# Nanobody mutations against a Devosia YCII-related protein

A phenylalanine on one of the target's helices stands out in this site, which also takes in acidic helix residues, a loop lysine and a stretch of strand. The target is a YCII-related domain-containing protein from Devosia sp., possibly a single domain of it, and the binder is a 116-residue nanobody.

Target sequence: MRWIAIFTNKVNTQKLREAHLQAHLEYFSAQTKITLAGSTTPHGSSASNGGVWVIKDASYEEALKICEDDPFFIAGLRQRIDLFEYKVAPKFENAV

Starting nanobody: EVKLVESGGGLVQPGGSLRLSCAASGSLSSLSEIGWYRQTPGKQRDLVADINIKGGIFYGDSVKGRFTISRDNTKNTVYLQMNSLKPEDTAVYYCYGHLRGGGDYWGQGTQVTVSS

All structures and binding outcomes here are computed predictions, with no affinity measurement behind them. Numbering runs sequentially along each chain rather than by an antibody scheme. Every mutation is in the nanobody, and each candidate is built from and compared with the running best, initially the starting design.

## 1. Positions 33 and 52

Changing glutamate 33 to threonine and asparagine 52 to aspartate brings a large predicted loss. In the starting design, Glu33 in CDR1 forms a salt bridge with target Lys10, while Asn52 in CDR2 rests against target Phe73 and hydrogen-bonds to its backbone. Aspartate lacks the amide donor of asparagine, which may matter, but the candidate cannot be placed reliably and either mutation could be responsible.

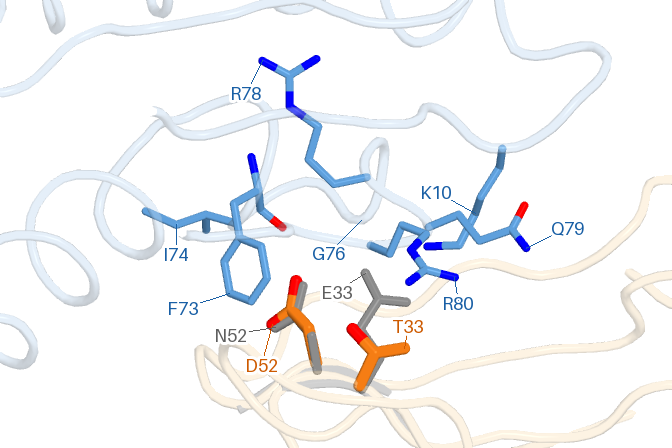
Glutamate 33 to threonine and asparagine 52 to aspartate, overlaid on the earlier pose near Lys10 and Phe73, with old side chains gray, new ones orange and target residues blue. Dashes in these pictures mark polar contacts in a single prediction; the text follows the consensus of the predictions, so the two can differ.

## 2. Position 54

Lysine 54 to histidine, in CDR2, ranks worse. The lysine lies along target Glu68, Phe73 and Ile74 and pairs with Asp69. Histidine keeps the hydrophobic contacts and bonds to the Glu68 backbone, but loses the salt bridge. A shorter, mostly neutral side chain probably suits this acidic patch less well.

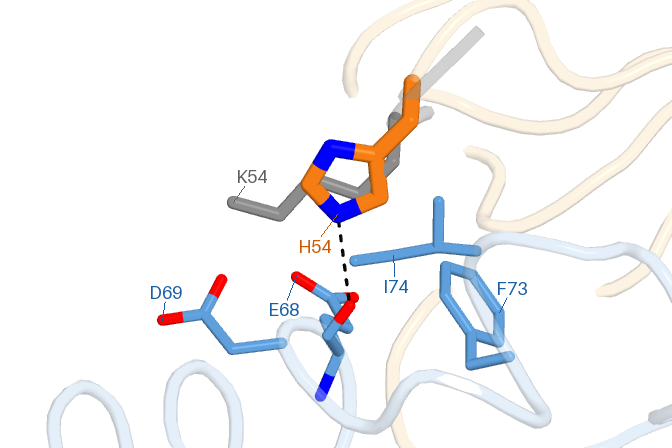
Lysine 54 to histidine beside target Glu68, Asp69, Phe73 and Ile74.

## 3. Positions 33, 52 and 58

Together, glutamate 33 to aspartate, asparagine 52 to phenylalanine and phenylalanine 58 to leucine score far below the running best. The original residues supply a salt bridge to target Lys10, a backbone bond to Phe73 and packing against Lys10 and Thr13, respectively. With no dependable pose, the cost cannot be divided among them.

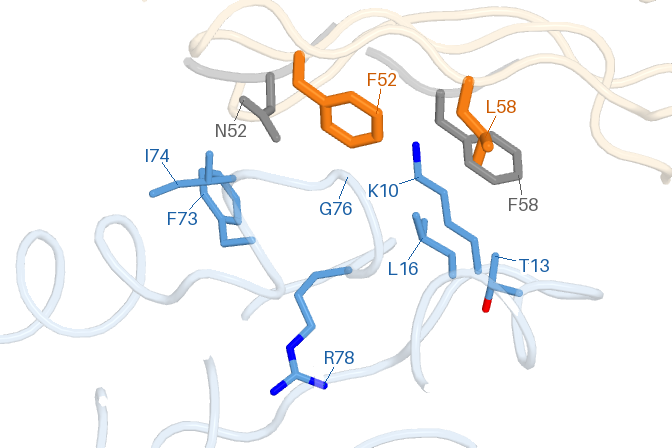
Phenylalanine 58 to leucine and asparagine 52 to phenylalanine near target Lys10, Thr13 and Phe73.

## 4. Position 58

Phenylalanine 58 to asparagine, in CDR2, is predicted to be deleterious. The ring's contacts with target Lys10 and Thr13 give way to hydrogen bonds with the backbone of Ala75 and Gly76. Leu47 in the nanobody framework also leaves Lys10. The polar bonds apparently do not repay the lost packing.

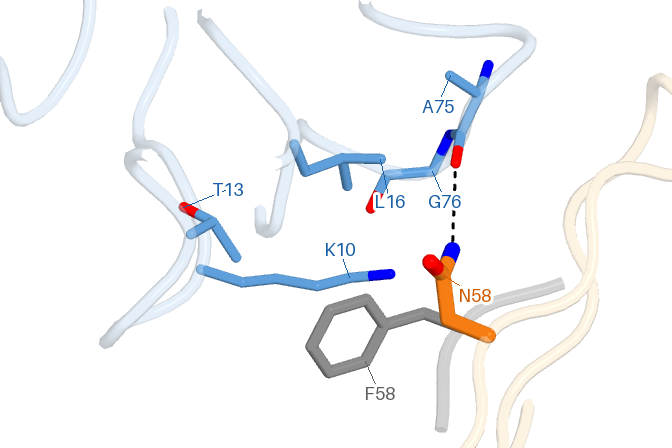
Phenylalanine 58 to asparagine among target Lys10, Thr13, Ala75 and Gly76.

## 5. Positions 32 and 53

Serine 32 to glycine with isoleucine 53 to valine is predicted to be about neutral. Both original residues lean on target Phe73. Valine still does, while glycine only grazes it, so this edge of the interface seems to tolerate some trimming. The starting design remains the running best.

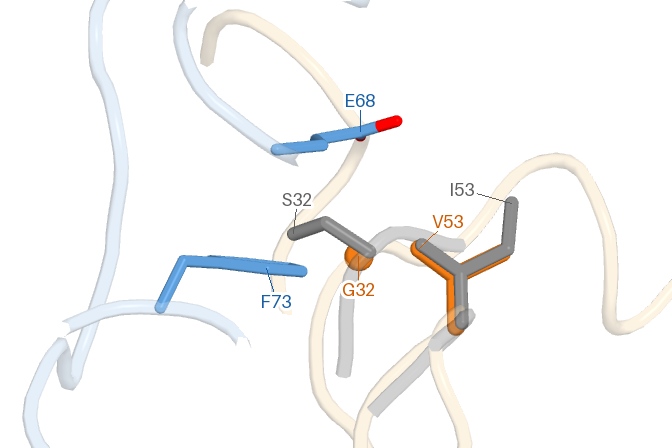
Isoleucine 53 to valine and serine 32 to glycine near target Glu68 and Phe73.

## 6. Position 58

With phenylalanine 58 to serine, predicted affinity decreases. Serine touches target Lys10 and hydrogen-bonds to it and to the Gly76 backbone, but the Thr13 contact goes, as does the nanobody's Leu47 contact with Lys10. Again, a small polar group seems a poor substitute for the ring's broad surface.

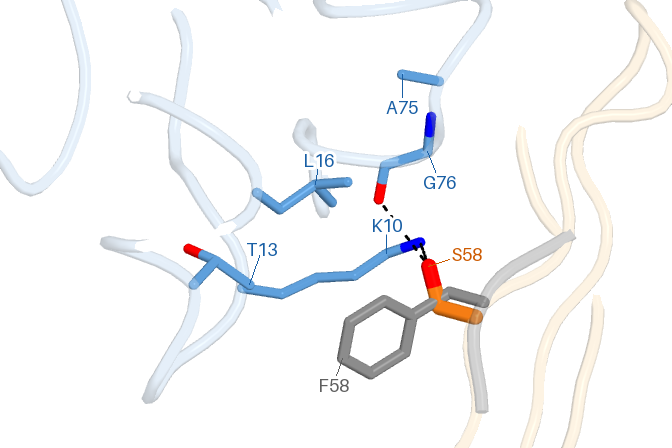
Phenylalanine 58 to serine near target Lys10, Thr13 and Gly76.

## 7. Positions 32, 50 and 102

The combination of serine 32 to alanine, aspartate 50 to histidine and glycine 102 to isoleucine ranks far worse. Histidine removes the charge that Asp50 in CDR2 offers target Lys10, and isoleucine adds bulk where CDR3 skims target Ile81 and Asp82. Alanine alters a contact with Phe73. The pose is too uncertain to separate these effects.

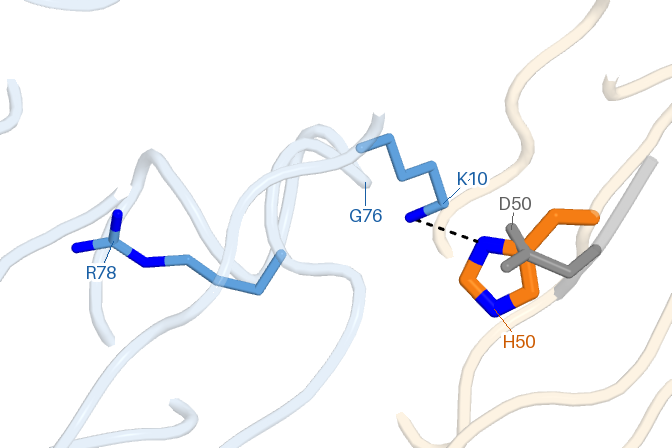
Aspartate 50 to histidine near target Lys10, Gly76 and Arg78.

## 8. Position 58

Phenylalanine 58 to aspartate gives a large predicted loss, and no credible pose emerges. An acid might look like a partner for target Lys10, but the nanobody's Glu33 and Asp50 already serve that role. The mutation probably sacrifices packing while crowding negative charges together.

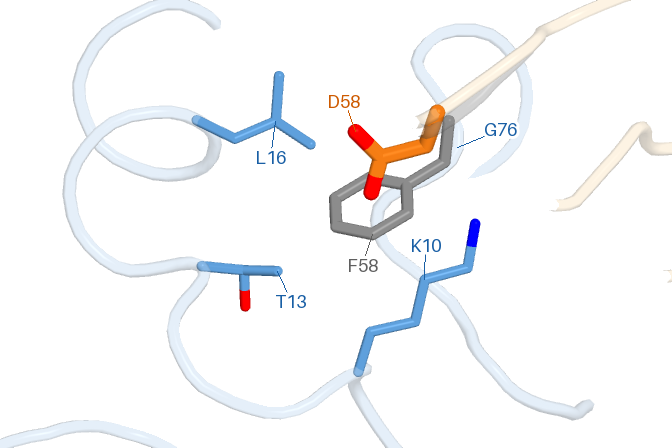
Phenylalanine 58 to aspartate near target Lys10, Thr13 and Leu16.

## 9. Position 100

Arginine 100 to lysine, in CDR3, scores below the running best. The arginine lies against target Leu64, forms a salt bridge with Glu68 and bonds to Tyr60 through its own backbone. Lysine keeps the charge, yet its placement is uncertain, suggesting that arginine's reach or flat guanidinium group also matters.

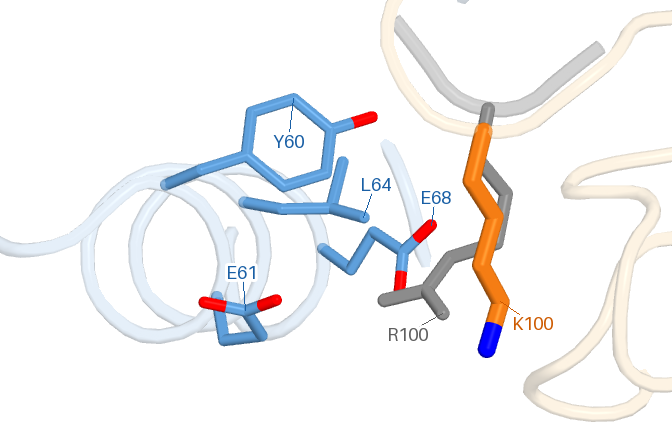
Arginine 100 to lysine beside target Tyr60, Glu61, Leu64 and Glu68.

## 10. Position 33

Glutamate 33 to asparagine yields a predicted gain and becomes the running best. The salt bridge to target Lys10 is replaced by a hydrogen bond to the Arg78 backbone, and the nanobody's Tyr96 gains a bond to target Gln79. Since Asp50 is available to pair with Lys10, a neutral amide may be more useful here than another acid.

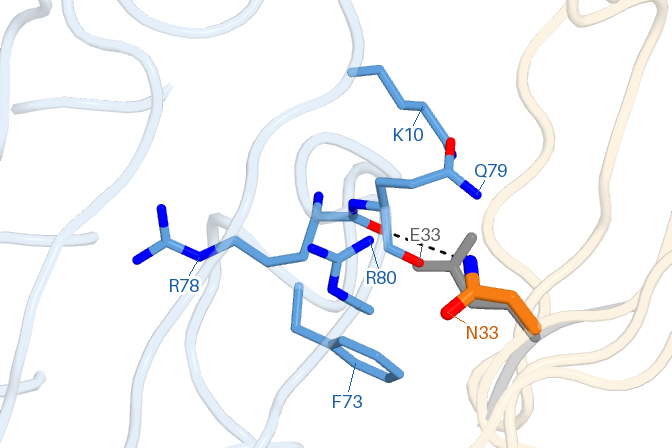
Glutamate 33 to asparagine near target Lys10, Arg78 and Gln79.

## 11. Position 102

Glycine 102 to serine ranks worse. In the running best, this CDR3 glycine bonds backbone to backbone with target Ile81. Serine hardly reaches Ile81, and the bond from nanobody Tyr96 to target Gln79 also disappears. In this setting, glycine's flexibility may help the loop lie along the strand.

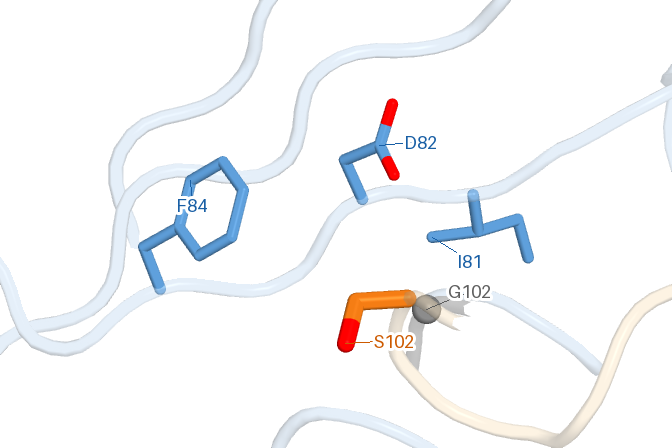
Glycine 102 to serine beside target Ile81, Asp82 and Phe84.

## 12. Positions 56 and 96

Predicted affinity increases with glycine 56 to valine and tyrosine 96 to tryptophan, and both are carried forward. Valine in CDR2 brushes target Ile74, Ala75 and Gly76, where glycine brushed only Ile74. Tryptophan in CDR3 packs against target Gln79 instead of hydrogen-bonding to it. Added nonpolar surface may outweigh that bond and the lost link from nanobody Asn33 to target Arg78, though neither mutation is tested alone.

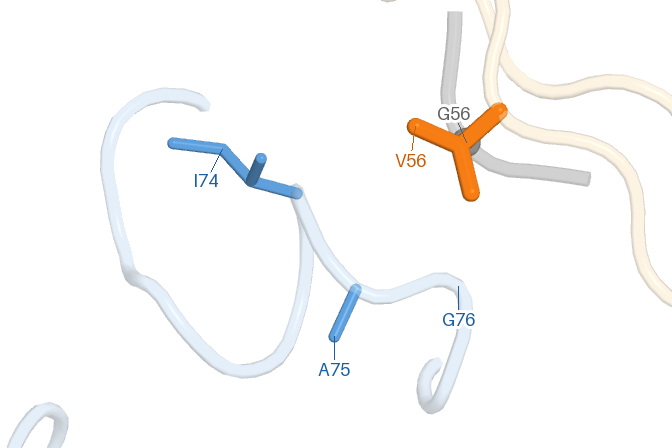
Glycine 56 to valine beside target Ile74, Ala75 and Gly76.

## 13. Positions 54, 102 and 103

Lysine 54 to histidine, glycine 102 to serine and glycine 103 to arginine are predicted to be strongly deleterious together. The salt bridge to target Asp69 and the backbone bonds to Ile81 and Leu83 are lost, and Arg103 in CDR3 finds no stable partner. The nanobody's Asn52 and Phe58 also lose packing on target Phe73 and Leu16, respectively, so both CDR2 and CDR3 appear to loosen.

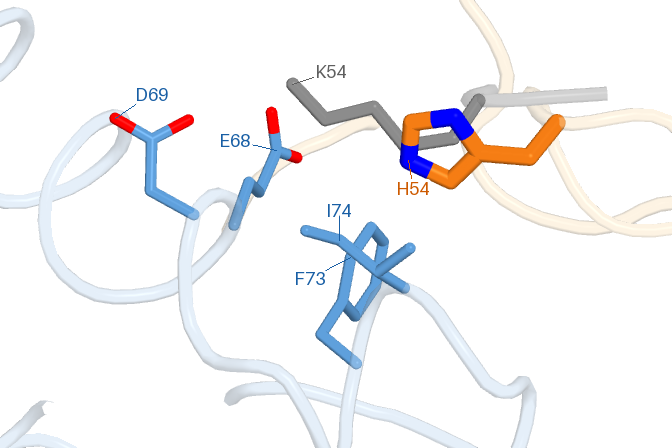
Lysine 54 to histidine near target Glu68, Asp69, Phe73 and Ile74.

## 14. Positions 54 and 102

Lysine 54 to histidine with glycine 102 to serine also scores far below the running best. The nanobody shifts: His54 only grazes target Phe73, Asn52 stops packing against it, and Ser102 makes no lasting contact. Each mutation ranked worse alone, and the previous candidate's loss evidently does not require Arg103.

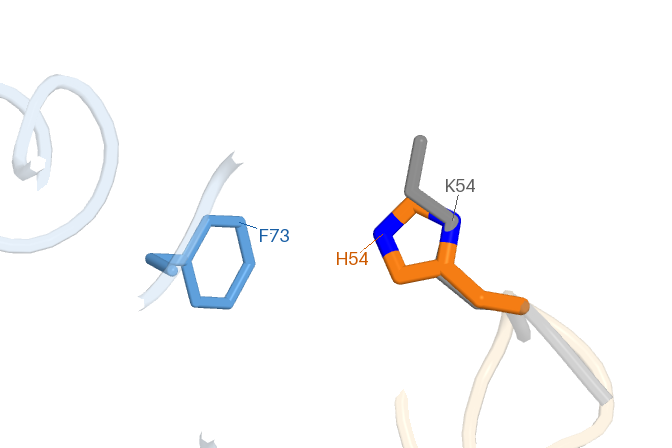
Lysine 54 to histidine near target Phe73, with the old nanobody overlaid on the new pose.

## 15. Positions 53 and 102

A large predicted loss follows isoleucine 53 to leucine with glycine 102 to serine. Leucine keeps the contact with target Phe73, but serine again gives up the Ile81 bond. Nanobody Asn33 gains bonds to the backbone of target Arg78 and Gln79, which apparently cannot offset that loss and the reduced packing of Asn52 on target Phe73 and Lys54 on target Glu68.

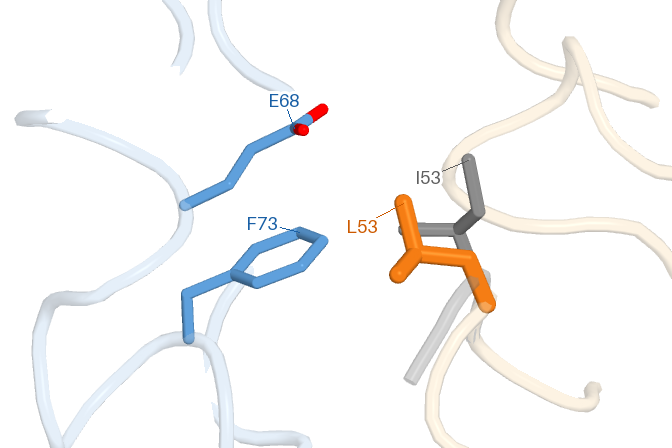
Isoleucine 53 to leucine beside target Glu68 and Phe73.

## 16. Positions 53, 102 and 103

Isoleucine 53 to leucine, glycine 102 to serine and glycine 103 to arginine rank better together and form the new running best. Leu53 covers target Glu68 as well as Phe73, and the Ser102 backbone bonds to target Arg80 in place of Ile81. Nanobody Arg100 adds a salt bridge to target Glu61, and Asp104 regains the one it originally had with Arg80.

Only Arg103 distinguishes this candidate from the previous one, yet it makes just a glancing contact with target Arg80. It may act indirectly by reshaping CDR3. The benefit depends on context, since it does not rescue candidate 13.

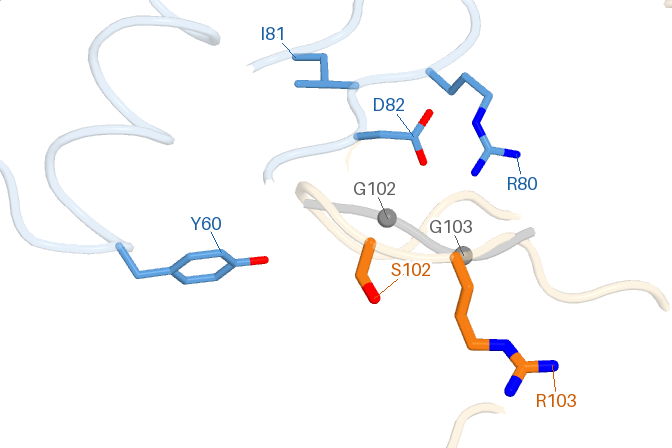
Glycine 102 to serine and glycine 103 to arginine near target Arg80, Ile81 and Asp82.

## 17. Positions 96, 98 and 103

Tryptophan 96 to tyrosine, histidine 98 to tyrosine and arginine 103 to glycine rank far worse. Besides undoing earlier mutations, this replaces His98, which rests on target Arg80 and bonds to the Ile81 backbone. Tyrosine may be too long for that job, but the pose is unreliable, and the return to Gly103 alone could account for a large loss.

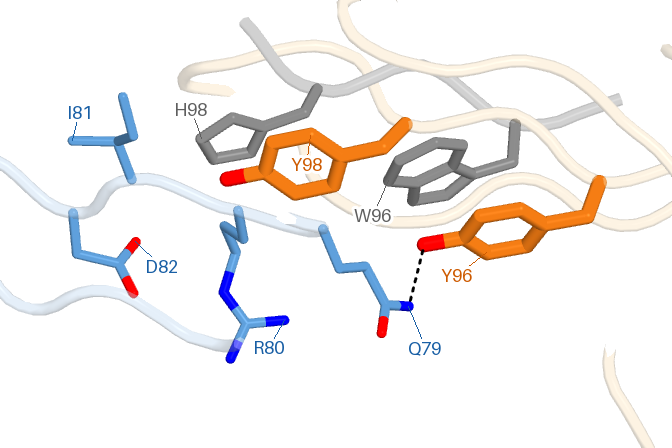
Histidine 98 to tyrosine and tryptophan 96 to tyrosine along target Gln79, Arg80 and Ile81.

## 18. Positions 53 and 58

Predicted affinity falls with leucine 53 to isoleucine and phenylalanine 58 to tyrosine. Isoleucine keeps target Phe73 but loses Glu68. Tyrosine packs only on target Lys10, whereas phenylalanine also reaches Thr13 and Leu16. The hydroxyl may fit poorly there, although either mutation could explain the result.

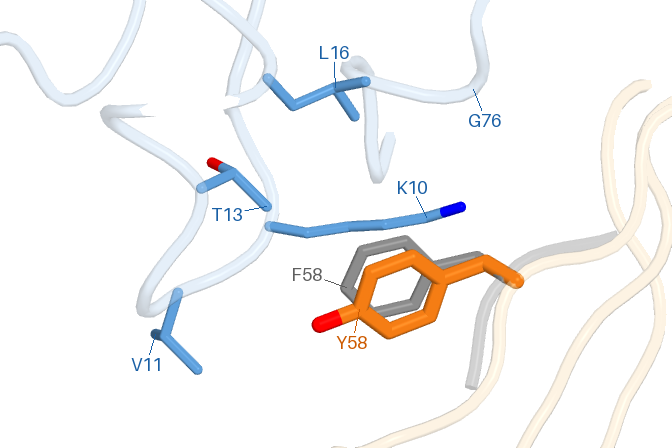
Phenylalanine 58 to tyrosine near target Lys10, Thr13 and Leu16.

## 19. Positions 32, 52 and 100

Serine 32 to glutamine, asparagine 52 to serine and arginine 100 to tyrosine produce a large predicted loss. Tyrosine cannot form arginine's salt bridges with target Glu61 and Glu68. Serine may be too short for Asn52's bonds to the target backbone at Phe73 and Ile74, and glutamine adds bulk beside Phe73. No trustworthy pose shows which matters most.

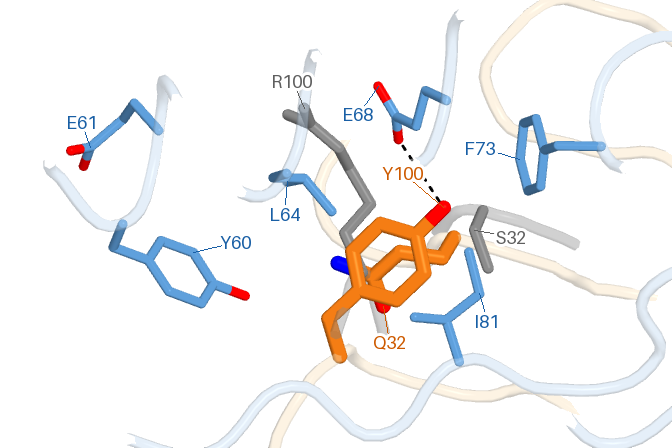
Arginine 100 to tyrosine and serine 32 to glutamine near target Glu61, Glu68 and Phe73.

## The final design and what the target favors

Candidate 16 is the overall best, ranking far better than the start with a confidently modelled interface. It carries Asn33, Leu53, Val56, Trp96, Ser102 and Arg103.

Final nanobody: EVKLVESGGGLVQPGGSLRLSCAASGSLSSLSNIGWYRQTPGKQRDLVADINLKGVIFYGDSVKGRFTISRDNTKNTVYLQMNSLKPEDTAVYYCWGHLRGSRDYWGQGTQVTVSS

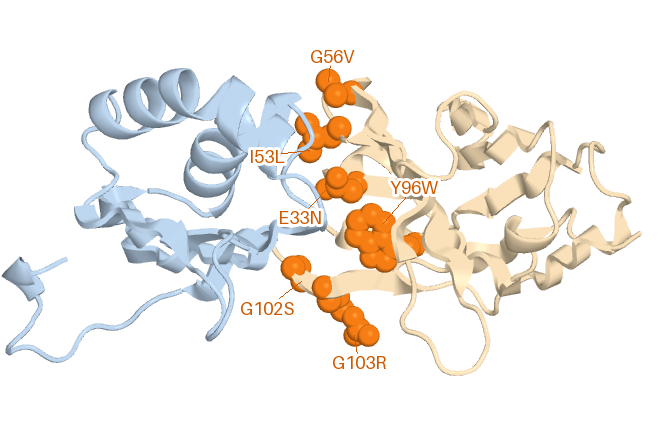
The final complex, with the target pale blue, the nanobody pale orange and side chains that differ from the start as orange spheres.

The predictions favor long, positively charged side chains facing the target's acidic helix residues: Lys54 for Asp69, and Arg100 for Glu61 and Glu68. Around target Phe73, they favor an aliphatic residue at 53 and retain Asn52 for backbone bonding. Target Lys10 is best served by Phe58 for packing and Asp50 for charge, with neutral Asn33 bonding to the Arg78 backbone. Asn52, Asp50 and His98 change only alongside other mutations, so their individual importance is less certain.

Along the target strand, the favored design sets Trp96 against Gln79, His98 against Arg80 and Ile81, Asp104 opposite Arg80, and the Gly101 backbone against Leu83. Val56 and Trp96 are supported as a pair, and Ser102 only together with Leu53 and Arg103. The predictions argue against small polar or acidic residues at 58, histidine at 54, lysine at 100, and serine at 102 on its own.